# Designing a minibinder for YxiE

The target is universal stress protein YxiE from Bacillota.

Target sequence: MLCSKILVAYDGSDLSERSLEKAIEIAQMNAAIEMDILYTVDIPRTPYIVEDAFNSMQASMHQHGDDILAEAKAKLSSIENTFRFFKTEGQASQVILEHAEQHGCDLIVMGSRGLSGVKELLGSVSHHVVQYSSIPVFIVK

Starting binder: SIIEAAREMLEEMRRNSKKGVPPRTVTPEEFPLMKDDPDFLYDPETDEPISGYAQFVVKDGDRYVVLALKL

Folding the sequences together gives this model.
């Protein structure tokens, strides 16, 4: 068996949708495989943002994450496997790596780039995850 | 199927992880460049760029072992 607990980095982009589909294909090989679906809320910090604007941006980004995870949940409603949803604030690559370690994941599934990534380049998040991961990383292009 | 191919490739990587003949072994500096490498991205039967692929990447010491899969 390739894995027992898959971490899927999900941001609602087309690549993350394809990544989720591939993770589902892997998970359906064995109903005992578990999936963690993780959305990272990566809020920029700058000394030029007043606190009220920052709080409003933070709330908006968390709501967007809730909406995105609801979309993923709908796609998983017919799947027998156990899956859990996570929304975690922090730098995306660090959040992904820490989650995999803390939750005992043994495969990471993610897209080669996020929402703003250049089509033909490996994104900084996926590159950092590959560089520091102690478990296999399945990158979908 | 892509799932069956990925499983077989991972099993082959495990058997070939002894020094010598992994599917591909690159440095961390080389890995970002592999995304655009023609030899890595071309279908050998059609000589066309592979559209839609995935990579299993495993860190092995200071190098990456990379297994590319056509989707």

All structures and binding effects here are computed predictions, not experimental results.

## 1. What do A54D, Q55F and F56L do?

These neighbours in the binder's third strand have no reliable contacts, since the starting design has no dependable docking position.

Prediction: binding is greatly improved, and this variant becomes the parent sequence. D54 forms a salt bridge with target K22 and hydrogen-bonds to the K141 backbone. F55 pairs backbones with target I139, while L56 rests against F138. Strand pairing flanked by charge and hydrophobic contacts probably anchors the binder, though no mutation can be credited alone.

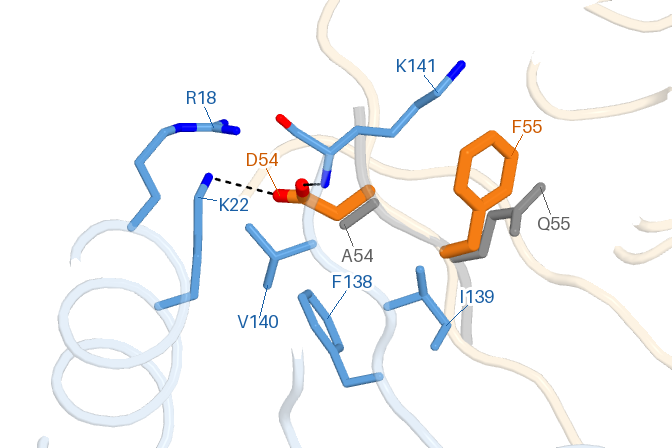
A54D and Q55F near target K22, I139 and K141, with old side chains gray, new ones orange and target residues blue. Here and below, any dashes link polar atoms that lie close in one sampled model; a bond that most other predictions lack is treated as absent in the text.

## 2. How do A6G, F55Y and L56T fare?

Binder A6 touches target P136, F55 meets I139 and K141, and L56 contacts F138.

Prediction: the modelled interaction gets much weaker, with no reliable placement. Glycine may loosen the first helix, while the added hydroxyls may suit this greasy surface poorly.

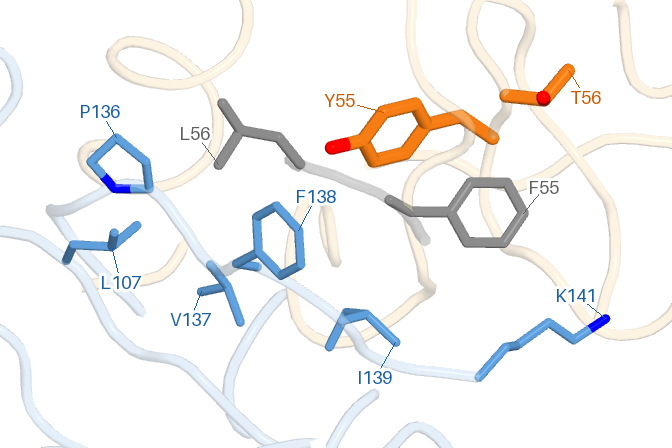
F55Y and L56T, overlaid on the parent's pose, near target F138 and I139.

## 3. What follows from M13F, Y53P and V57P?

Binder M13 contacts target L2 and F138, Y53 grazes K141, and V57 touches V130 while pairing backbones with V137.

Prediction: binding is sharply reduced, and docking becomes uncertain. V57P is a plausible culprit, because proline lacks the amide hydrogen used in strand pairing.

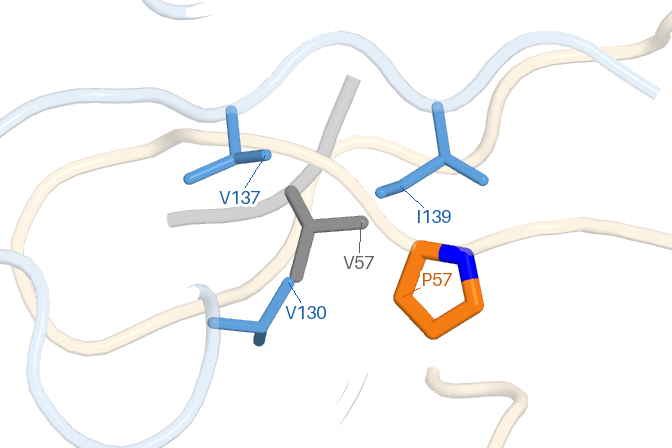
V57P, overlaid on the parent's pose, near target V130 and V137.

## 4. What does E12L change?

E12, in the binder's first helix, lies against target L2.

Prediction: binding is reduced. L12 meets target M29 instead, and the binder shifts, separating its M9 from target P136. The new hydrophobic contact may pull the helix from a better position.

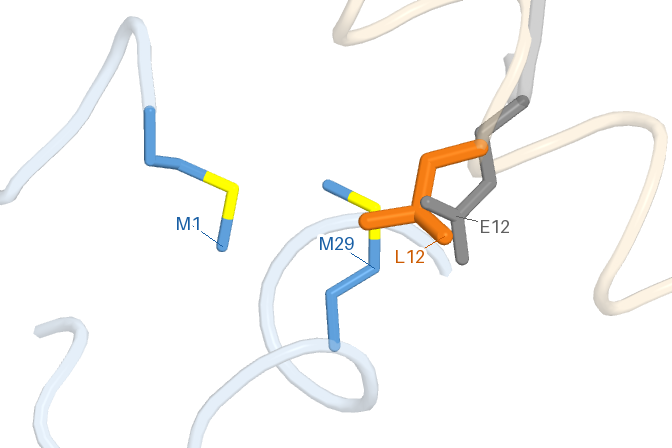
E12L near target M1 and M29, with the parent overlaid on the new pose.

## 5. How does F31K affect the interface?

F31, in the binder's second helix, leans on target V130.

Prediction: the interaction gets far weaker. K31 finds no lasting partner, and the binder moves, taking its M9 off target L107 and P136. A charged, flexible chain apparently cannot replace the ring's hydrophobic packing.

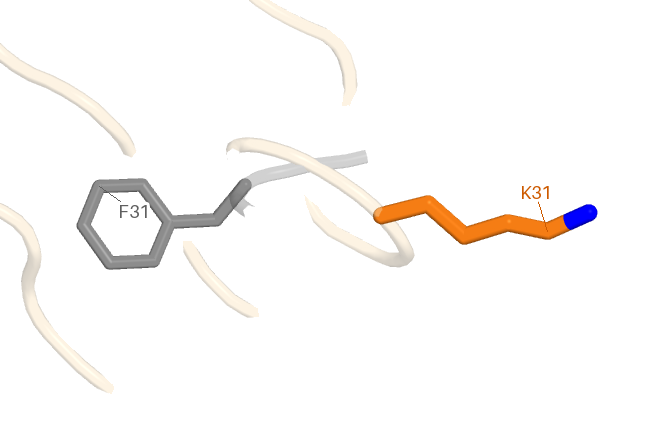
F31K, with the parent overlaid on the new pose and no target residue close enough to draw.

## 6. What comes of I2V, Y53R and L69F?

Binder I2 contacts target S134, Y53 brushes K141, and L69 touches F138.

Prediction: binding drops steeply. V2 hardly reaches S134, while R53 and F69 keep their predecessors' partners. These modest contact changes do not explain so large a loss.

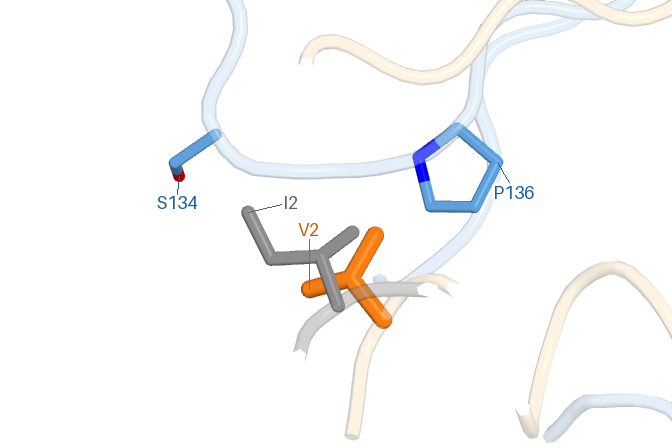
I2V near target S134 and P136, with the parent overlaid on the new pose.

## 7. And M9N, V57A and L71I?

Binder M9 nestles among target L2, L107 and P136. V57 contacts V130 and V137, and L71 touches I26 and F138.

Prediction: binding is greatly reduced, with no dependable docking. Polar asparagine and small alanine probably remove useful hydrophobic packing, and isoleucine's different branching may contribute.

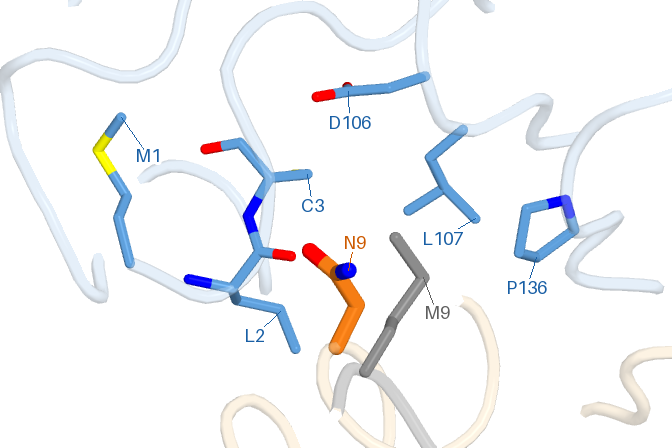
M9N, overlaid on the parent's pose, near target L2, L107 and P136.

## 8. What is the effect of I2F, F55L and Y64W?

Binder I2 touches target S134, F55 meets I139 and K141, and Y64 lies against V130 and Q131.

Prediction: the interaction weakens greatly. L55 keeps its backbone pairing but loses K141. F2 reaches target L2 and P136, and W64 hydrogen-bonds to the V130 backbone. The larger rings may drive the accompanying shift, which takes binder M9 off target L107 and P136.

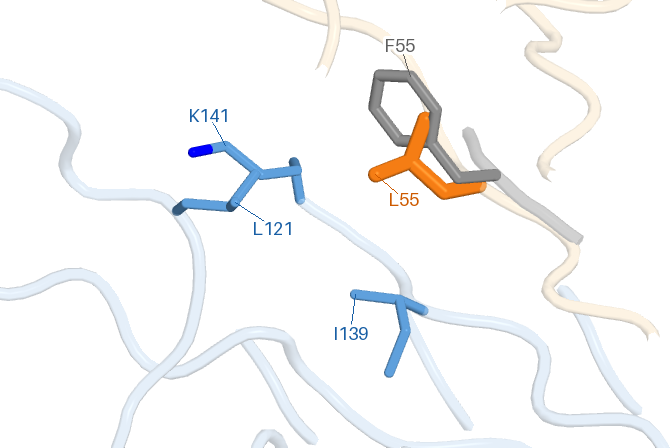
F55L near target L121, I139 and K141.

## 9. Where do M13F, L41G and K59R lead?

Binder M13 contacts target L2 and F138, L41 has no steady partner, and K59 hydrogen-bonds to the Q131 backbone.

Prediction: binding is improved, making this the new parent sequence. F13 additionally reaches target I26 and L107, plausibly filling that hydrophobic patch better. R59 adds a bond to the S133 backbone, and G41 grazes K141. Credit cannot be divided, but the result suggests that the prolines caused the trouble in variant 3, which also carried M13F.

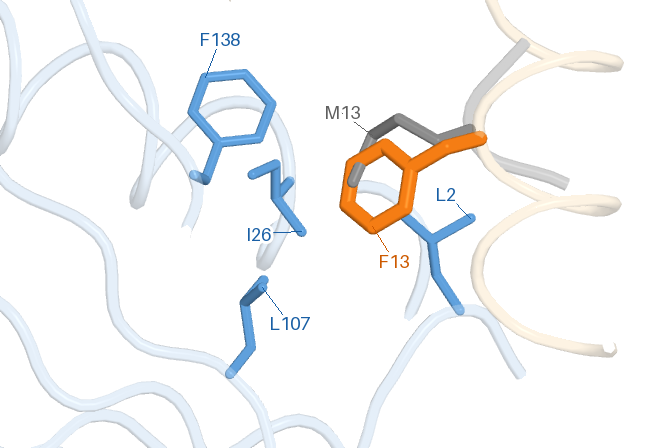
M13F among target L2, I26, L107 and F138.

## 10. What happens with Y42W, Y53S and F55Q?

Binder Y42 hydrogen-bonds to target S112 and the L121 backbone, and touches R113 and K141. Y53's backbone bonds to K141, while F55 packs against L121, I139 and K141.

Prediction: binding falls markedly. W42 has no stable contact, S53 only skims K141, and Q55 retains just its backbone pairing. Strand pairing seems insufficient without the surrounding side-chain contacts.

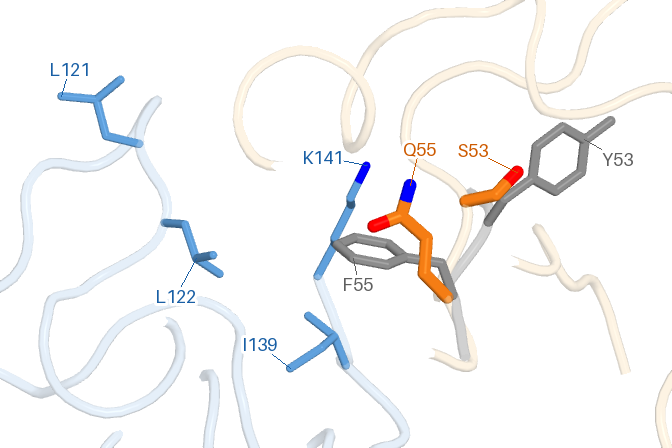
F55Q and Y53S near target L121, I139 and K141.

## 11. What about Y42D, V57L and R59I?

Binder Y42 contacts target S112, R113, L121 and K141. V57 meets V130 and V137, and R59 bonds to the Q131 and S133 backbones.

Prediction: the modelled interaction gets much weaker. D42 forms salt bridges with target R113 and K141, and L57 adds I139, but I59 loses arginine's hydrogen bonds. The new charge pairs may not repay what tyrosine and arginine supplied.

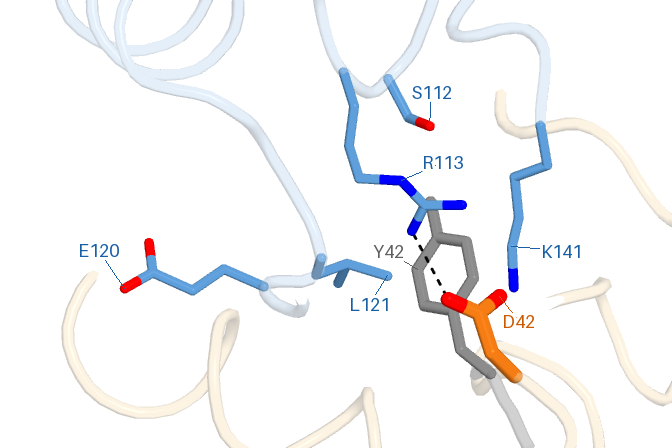
Y42D near target S112, R113, L121 and K141.

## 12. What does P32E do?

P32, in the binder's second helix, only brushes target L121.

Prediction: binding is essentially unchanged, and the parent sequence stays. E32 hydrogen-bonds to target H127, but binder F31 loses L121 and L122. Gains and losses may cancel.

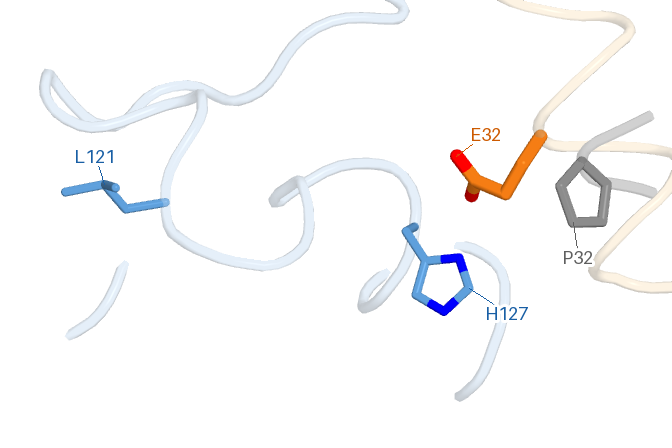
P32E near target L121 and H127.

## 13. How do D54P, F55L and R59K play out?

Binder D54 pairs with target K22 and touches F138, V140 and K141. F55 contacts L121, I139 and K141, while R59 bonds to Q131 and S133.

Prediction: binding is strongly reduced. P54 keeps only target F138, L55 loses L121, and K59 loses S133. Since lysine served in an earlier parent, the missing salt bridge and thinner packing are likelier causes.

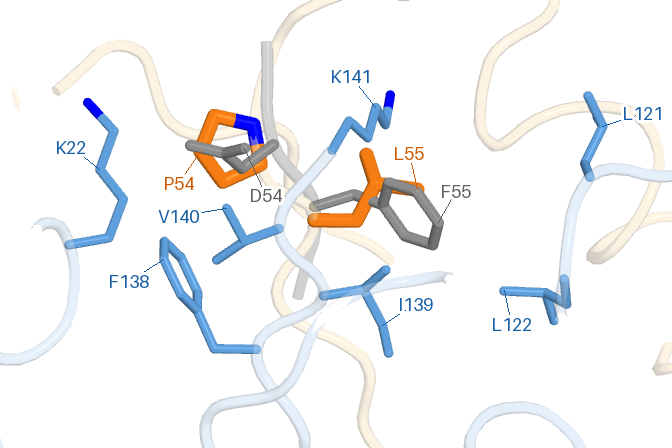
F55L and D54P near target K22, L121 and F138.

## 14. What results from P44H, D47E and R59Y?

Binder P44 grazes target K119, D47 forms a salt bridge with R113, and R59 bonds to Q131 and S133.

Prediction: the interaction stays about level, so the parent sequence is kept. H44 and E47 have no steady partners, while Y59 lies against target V130 and Q131. Its packing may offset the lost polar contacts.

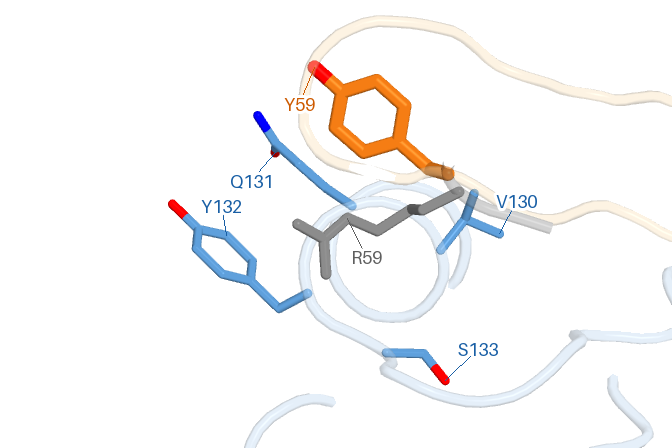
R59Y near target V130, Q131 and S133.

## 15. What does G52D bring?

G52 sits in the loop before the binder's third strand, with no steady target contact.

Prediction: the interaction gets stronger, and G52D joins the parent sequence. D52 also lacks a lasting partner, so contacts do not explain the gain. Replacing glycine might steady the loop.

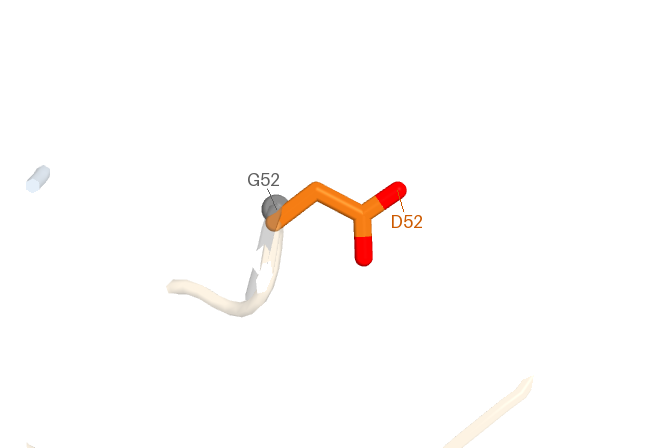
G52D, with no target residue close enough to draw.

## 16. How do N16L, M34V and R59I compare?

Binder N16 grazes target L2 and M29, M34 brushes L121, and R59 bonds to the Q131 backbone.

Prediction: binding is reduced. L16 packs against target L2 and M29, and V34 still skims L121. I59 offers neither a hydrogen bond nor tyrosine's packing, which may matter, and binder F31 loses target V130.

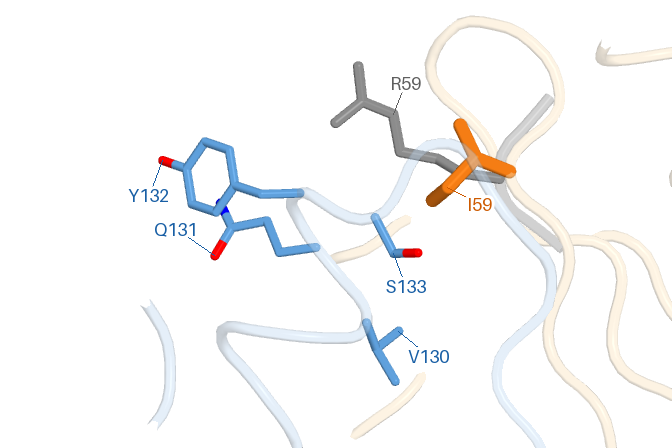
R59I near target V130, Q131 and S133.

## What the predictions favor

Variant 15 is best overall, with predicted binding far above the start. It carries M13F, L41G, G52D, A54D, Q55F, F56L and K59R.

Final binder: SIIEAAREMLEEFRRNSKKGVPPRTVTPEEFPLMKDDPDFGYDPETDEPISDYDFLVVRDGDRYVVLALKL

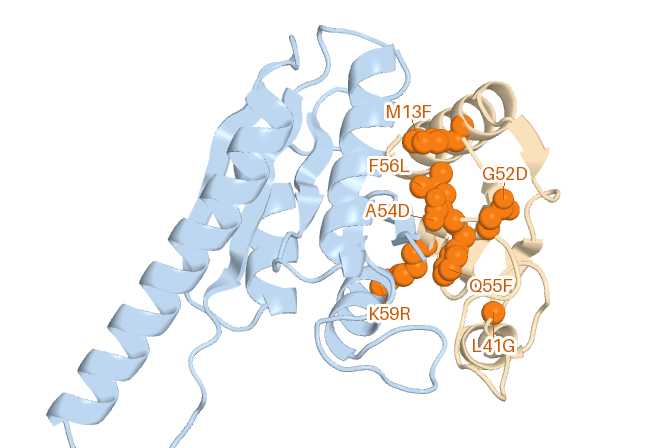
The final complex, with the target pale blue, the binder pale orange and mutated side chains as orange spheres.

The predictions favor a binder strand paired with target V137 and I139. Along it, binder D54 supplies a negative charge for target K22, while F55, L56 and V57 provide hydrophobic packing.

Around this strand, binder M9 and F13 cover the hydrophobic patch at target L2, L107, P136 and F138, and F31 covers L121, L122 and V130. Binder Y42 combines ring packing with hydrogen bonds near target S112 and R113. Binder position 59 appears to suit arginine or tyrosine better than isoleucine, and position 52 prefers aspartate to glycine.

The patterns to avoid are prolines in the pairing strand, polar replacements at hydrophobic anchors, and added contacts that displace the first helix. Most of these lessons come from combined mutations, so individual preferences remain inferences.